Mutational analysis of a nanobody designed against adenylate kinase

The target was an adenylate kinase sequence from the Terrabacteria group of bacteria, possibly a single domain of the protein. The binding site comprised a helical face, neighbouring strands and the adjoining loops. All structures and outcomes reported here were computed, and none was tested experimentally.

Target sequence: MQQNKMVVLITGASHTGKTLLAQKLLEKYKYSVLSIDLLKMGLIRSKNTDLTPKDDEELGFYLWKIVKEIVKTAVENKQNLIVEGCYIPFTWKQDFTEEYLKDILYQVWKNRKLL

Starting binder, a 126-residue nanobody: QVQLVESGGGLVQAGGSLRLSCAVSGRISRRSAMGWFRQAPGKEREFVATIIVTLDLELYADSVKGRFTISRDTAKNMVFLQMNSLKIEDTALYYCAVLDYSDGKDYTDPEDYDYWGQGTQVTVSS

Structure prediction before any mutation:
């Protein structure tokens, strides 16, 4: 069965890399995973930014500038990619045309213990 | 707008099998998910299985993995739940549900699903 090539954005509570969805995408379709936290620390430690881990607001803007272009590239290359982390802005759709949006899914992991 | 009708529930002995069906009427987006939830007496509605239409990907609760299979018939707009190796603890009212536009949603969270059927009772006896 032919499968759609999709980029899946996963954000929300803790354990985003271990969500049921991410696990199943890895198992069935061998999705690669981009952890935004790993990217963040790589850029900071390699001195590609003067921001520190404490600069969450500025990090959000800085990282998304990079991450959105990675997403576009993965869509163009028809790559199966999970992008996960807390630096995906709620307004993420504004950075993509419909050509890209049709191949991007967005999931928010919720904590079911919220009563 | 969207209506869901479950069928196939009933009484079955432990270790037995049962197949639930859900007829989906109305228009849903291509970014939908169609799934099954269940509610046992005195408990909250819990996730059982869902199929994410865009990804052609099935998700299962740990409690049913390996025993239940969700499937769909796209031409007839139907969703099925094949339940094998049934246990007494599977006794519940089973609901079909549709999440019509999945962006920003959690496929396993019943509060994120838009349309619900009335439910079909599954009772597993010893």
């Amino acid at each position: 069965m032919q499968q759609n090539k999709m980029v899946v954005l996963i954000t929300g509570a803790s354990h985003t890399g271990k969500t049921l969805l991410a696990q199943k995408l890895l198992e069935k379709y061998k999705y690669s995973v981009l952890s935004i936290d790993l990217l963040k620390m790589g850029l900071i430690r390699s001195k590609n930014t003067d921001l520190t881990p404490k600069d969450d607001e500025e990090l959000g803007f800085y990282l998304w500038k990079i991450v959105k272009e990675i997403v576009k590239t993965a869509v163009e290359n028809k790559q199966n990619l999970i992008v996960e982390g807390c630096y995906i802005p709620f307004t993420w759709k504004q950075d993509f045309t419909e050509e890209y949006l049709k191949d991007i899914l967005y999931q928010v992991w919720k904590n079911r213990k919220l009563l | 707008q969207v209506q869901l009708v479950e069928s196939g529930g009933g009484l079955v002995q432990a270790g037995g099998s049962l197949r639930l069906s859900c007829a989906v009427s109305g228009r849903i987006s291509r970014r939908s998910a169609m799934g099954w939830f269940r509610q046992a007496p005195g408990k909250e509605r819990e996730f059982v299985a869902t199929i994410i239409v865009t990804l052609d990907l099935e998700l299962y609760a740990d409690s049913v993995k390996g025993r239940f299979t969700i499937s769909r018939d796209t031409a007839k707009n139907m969703v099925f739940l094949q339940m094998n190796s049934l246990k007494i603890e599977d006794t519940a009212l089973y609901y079909c549900a549709v999440l019509d536009y999945s962006d920003g949603k959690d496929y396993t969270d019943p509060e994120d699903y838009d349309y619900w059927g009335q439910g079909t009772q599954v009772t597993v006896s010893s």

Residues were numbered sequentially along each chain, not by an antibody scheme. Each variant was made from, and compared with, the best design up to that point, called the template. All mutations were in the binder.

1. With Y101E and Y107F, both in CDR3, predicted binding came out stronger than for the starting design. Binder Tyr101 had hydrogen-bonded to target Lys93, whereas the glutamate made no lasting contact. Phe107 lay against target Leu21 and Gln107 as the tyrosine had, so the ring did not need its hydroxyl to sit there. Elsewhere, binder Asp56 gained a hydrogen bond to target Tyr29, and binder Arg31 lost one to the backbone of target Leu101. These changes did not clearly explain the gain, and neither mutation could be credited alone. The variant became the template.

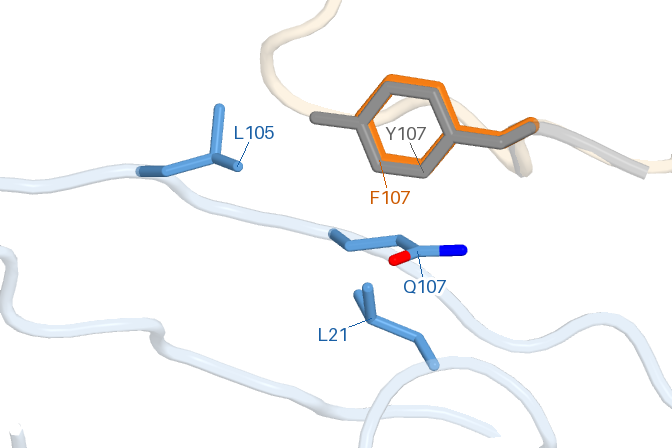
Y107F beside target Leu21, Leu105 and Gln107, with the old side chain in gray, the new one in orange and target residues in blue. Each close-up shows one of several predicted models, with close polar atoms joined by dashes; the text goes by what most predictions agree on, which may be fewer bonds.

2. F107P was predicted to bind more weakly than the template. Phenylalanine had rested against target Leu21 and Gln107, but proline only grazed Gln107. A new contact between binder Asp62 and target Leu115 did not compensate. The small proline ring probably could not reach the nonpolar surface of Leu21, and it may also have constrained CDR3. Phe107 was retained.

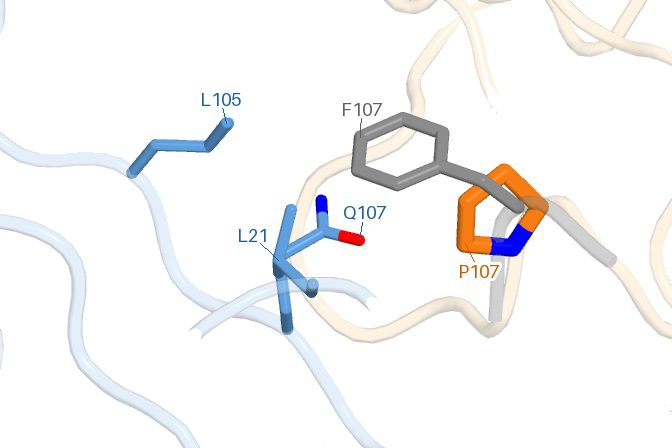
F107P with target Leu21, Leu105 and Gln107.

3. The variant carrying L57V and F107Y paralleled the template in predicted binding. In CDR2, Leu57 had lain along target Lys24, Leu25 and Lys28, and the shorter valine no longer reached Lys28. Tyr107 kept the ring contacts and added a hydrogen bond to target Gln107. Binder Leu55 met target Val8 but lost its backbone hydrogen bond to target Tyr29, and binder Lys65 was no longer near the like charge of target Lys24. Either both conservative mutations were tolerated or their effects cancelled. The template was unchanged.

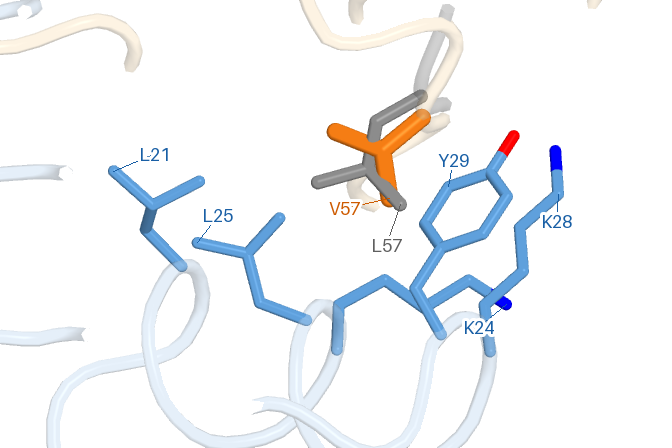
L57V with target Leu21, Lys24, Leu25, Lys28 and Tyr29.

4. Together, T54V, D56N and D100K helped predicted binding. In the template, CDR2 residue Thr54 had touched target Met6, and valine contacted both Met6 and Leu105. Exchanging a hydroxyl for a methyl group plausibly suited these hydrophobic strand residues. Asn56 kept the backbone hydrogen bonds to target Lys28 and Tyr29 but lacked the aspartate's additional bond to Tyr29. Position 100, in CDR3, had no persistent target contact before or after, while binder Arg30 gained a hydrogen bond to the backbone of target Lys102. The comparison did not separate the three mutations, and all were carried into the new template.

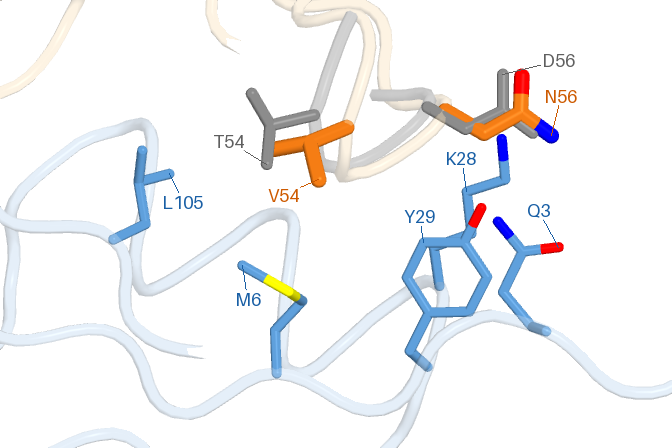
D56N and T54V with target Met6, Lys28, Tyr29 and Leu105.

5. For the variant with R31T, D103S and D106G, the modelled interface bound far worse. No reliable binding arrangement was found, so only the former contacts could be examined. CDR1 residue Arg31 had hydrogen-bonded to the backbone of target Ile104. In CDR3, Asp103 had formed a salt bridge with target Lys93 and a hydrogen bond to the backbone of target Tyr106, while Asp106 had engaged the backbone of target Lys110. Shortening and neutralising all three side chains probably removed several polar anchors at once, although their individual weight was unresolved. The variant was discarded.

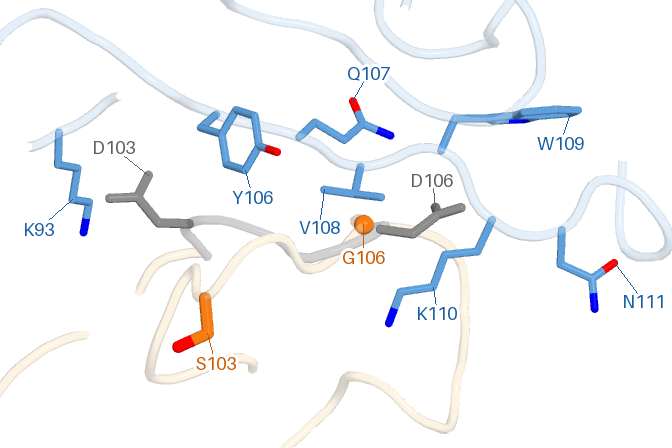
D103S and D106G laid onto the template's pose, with target Lys93, Tyr106 and Lys110 among the residues drawn.

6. L55R rendered the binder far less potent in the prediction. CDR2 residue Leu55 had nestled among target Met6, Leu25 and Leu105, with its backbone hydrogen-bonded to target Tyr29. With arginine, the complex could not be modelled with confidence. The likely cause was a long, charged side chain at a hydrophobic patch that offered it no acidic partner. Leu55 was kept.

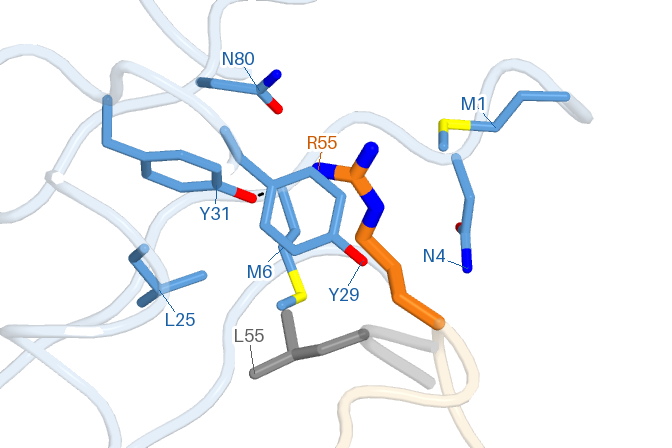
L55R with target Met6, Leu25, Tyr29 and Tyr31.

7. With G104S, predicted binding came out weaker than for the template. CDR3 residue Gly104 had paired backbone to backbone with Tyr106 on the target strand. Serine preserved that bond and also touched Tyr106, while binder Leu59 and Asp109 gained contacts with target Leu21 and Lys110, respectively. The contacts therefore did not account for the decline. One possibility was that the loop needed a backbone shape more accessible to glycine, which stayed in the template.

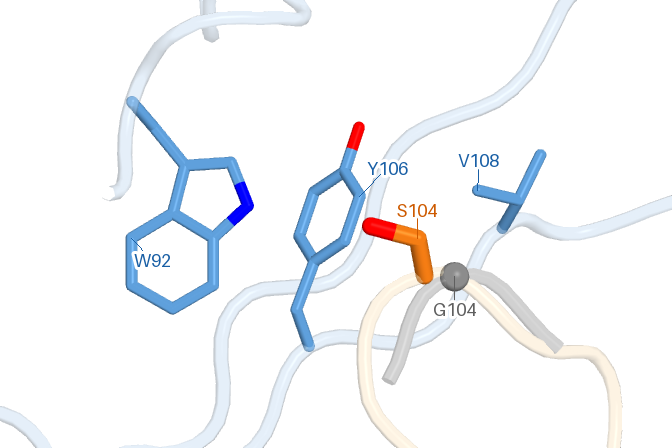
G104S with target Trp92, Tyr106 and Val108.

8. Relative to the template, R31L gave weaker predicted binding. Leucine has no side-chain donor to replace the hydrogen bond from Arg31 to the backbone of target Ile104, and it made no sustained contact. Binder Arg30 also lost its bond to target Lys102, and binder Asp103 no longer lay closely against target Lys93. New contacts from binder Leu59 to target Leu21 and from binder Ser102 to target Gln107 did not offset this. The result suggested that a long hydrogen-bond donor at position 31 helped hold CDR1 to the target, and arginine was retained.

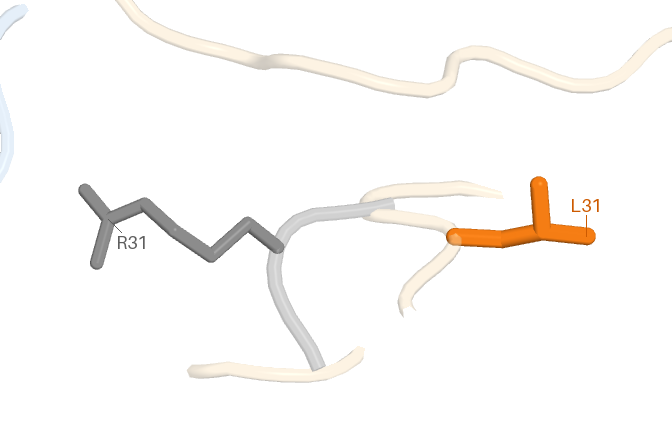
R31L, with the template laid onto the variant's pose and no target residue near enough to be drawn.

9. The variant combining D103R and D112E was predicted to underperform the template by a wide margin. Binder Asp103 and Asp112, both in CDR3, had formed salt bridges with target Lys93 and Lys110, respectively, and the variant yielded no dependable complex. Arginine would have placed a positive charge beside Lys93, whereas glutamate kept the charge at position 112. The reversal was thus the more plausible cause, though it was not tested alone. Neither mutation was adopted.

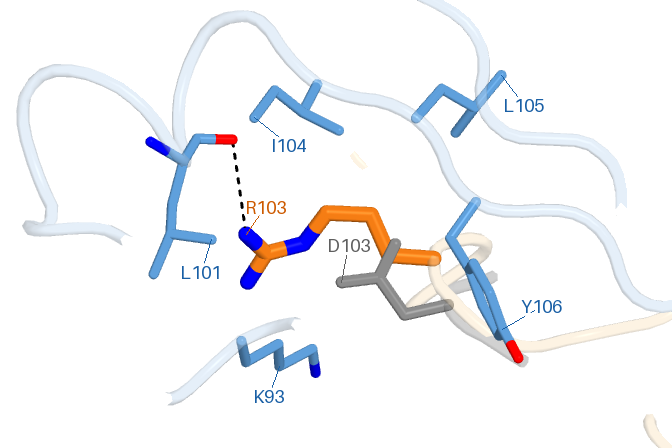
D103R with target Lys93, Leu101, Ile104, Leu105 and Tyr106.

10. The pair G104R and D106T severely hurt predicted binding. Binder Gly104 and Asp106 had held CDR3 to the backbone of target Tyr106 and Lys110, and the variant could not be placed reliably on the target. Even serine had been unfavourable at position 104, so arginine may have disturbed the strand pairing, while threonine removed a negative charge beside Lys110. The two effects could not be distinguished, and the template stood.

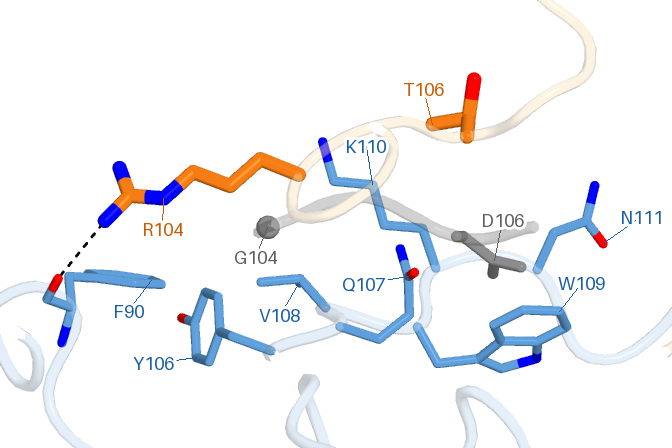
G104R and D106T along target Tyr106 to Asn111.

11. With N56D, the modelled interface bound essentially no differently. Aspartate made the same backbone hydrogen bonds to target Lys28 and Tyr29 as asparagine, which probably explained why the charge mattered little. This reversion also suggested that the gain in variant 4 had come from T54V, D100K or both. Asn56 remained in the template.

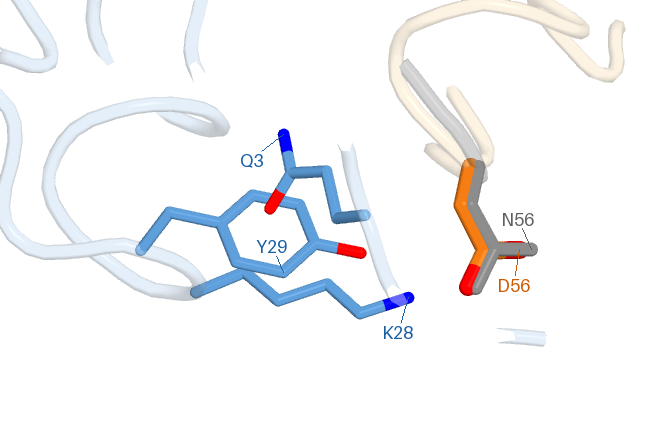
N56D with target Gln3, Lys28 and Tyr29.

12. D106S with D112K made the binder far less potent by prediction. Both aspartates had engaged target Lys110, one through its backbone and the other by a salt bridge, and neither replacement kept a stable contact. The binder shifted, with CDR2 gaining contacts to target Val8, Tyr29 and Tyr31. Binder Arg30, Val54 and Leu55 lost their contacts with target Lys102, Leu105 and Met6, respectively. Removing both acids and adding a like charge probably released CDR3 from Lys110. The variant was not carried forward.

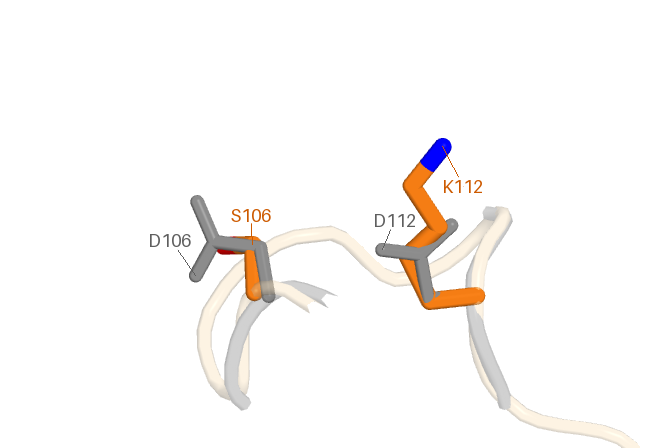
D106S and D112K, with the template laid onto the variant's pose and no target residue near enough to be drawn.

13. With L57R, predicted binding came out far weaker than for the template. Leu57 had covered target Leu25 and the flanking Lys24 and Lys28, and no trustworthy arrangement emerged with arginine. Since valine had been tolerated in variant 3, this helical face appeared to suit a nonpolar side chain, whereas a positive charge was probably repelled by the lysines. Leu57 was retained.

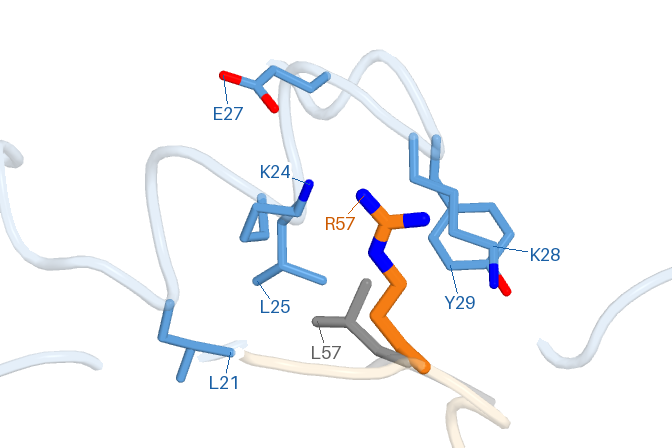
L57R laid onto the template's pose, with target Lys24, Leu25 and Lys28 among the residues drawn.

14. S102D bound more strongly than the template in the prediction. CDR3 residue Ser102 had only brushed target Leu105 and Tyr106, whereas aspartate settled against Leu105. Binder Leu59 gained contact with target Leu21 and binder Asp106 with target Trp109, while binder Val54 lost contact with Leu105. No salt bridge appeared, so the benefit may have come from better seating of the loop or from the generally basic surroundings. The variant became the template.

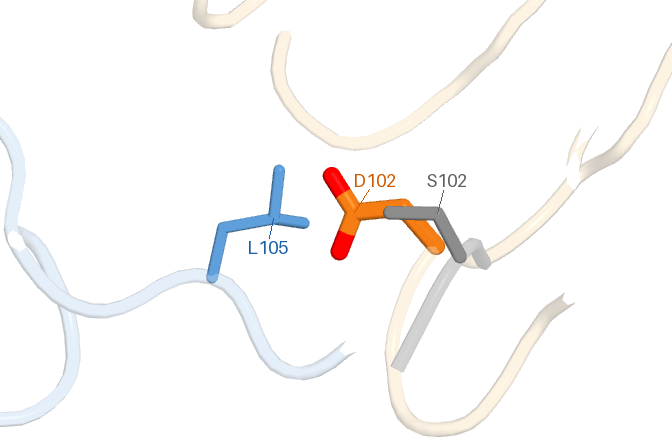
S102D beside target Leu105.

15. The D106V variant underperformed the template in predicted binding. Aspartate had lain against target Trp109 and Lys110 and hydrogen-bonded to the Lys110 backbone. Valine, which lacks a side-chain acceptor, kept only the close contact with Lys110. The backbone bond from binder Lys105 to target Val108 was also lost, as was the contact of binder Leu59 with target Leu21. Asp106 thus appeared to secure the end of the strand pairing, consistent with the declines in every other variant that replaced it, and it was kept.

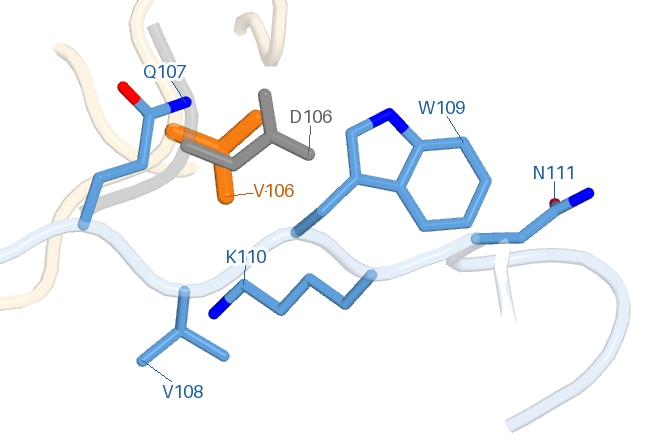
D106V with target Gln107 to Asn111.

The best design overall was variant 14, carrying T54V, D56N, D100K, Y101E, S102D and Y107F. Its interface was modelled with confidence, and its predicted binding was far stronger than that of the starting design.

Final sequence: QVQLVESGGGLVQAGGSLRLSCAVSGRISRRSAMGWFRQAPGKEREFVATIIVVLNLELYADSVKGRFTISRDTAKNMVFLQMNSLKIEDTALYYCAVLKEDDGKDFTDPEDYDYWGQGTQVTVSS

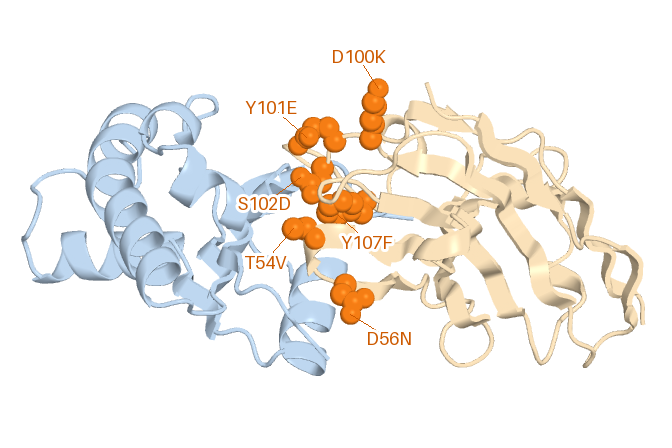
The final complex, with the target in pale blue, the binder in pale orange and side chains that differ from the start as orange spheres.

The predictions favoured a binder that covered the target's hydrophobic residues and paired with its strand. Nonpolar side chains suited binder position 55, among target Met6, Leu25 and Leu105, and position 57, on the lysine-flanked helix. Arginine was strongly disfavoured at both. An aromatic ring suited position 107, against target Leu21, where proline fared worse. Position 56 accepted asparagine or aspartate, and Val54 appeared helpful but was never isolated.

Along the target strand, the predictions favoured glycine at binder position 104, aspartate at 102 and 106, and arginine at 31 to reach the backbone of target Ile104. Binder Glu58, Asp103 and Asp112 formed salt bridges with target Lys28, Lys93 and Lys110, respectively, although none was mutated alone. Overall, the predictions argued against placing positive charge near these lysines or on the hydrophobic patch, and against changing the glycine and aspartate that held CDR3 along the strand.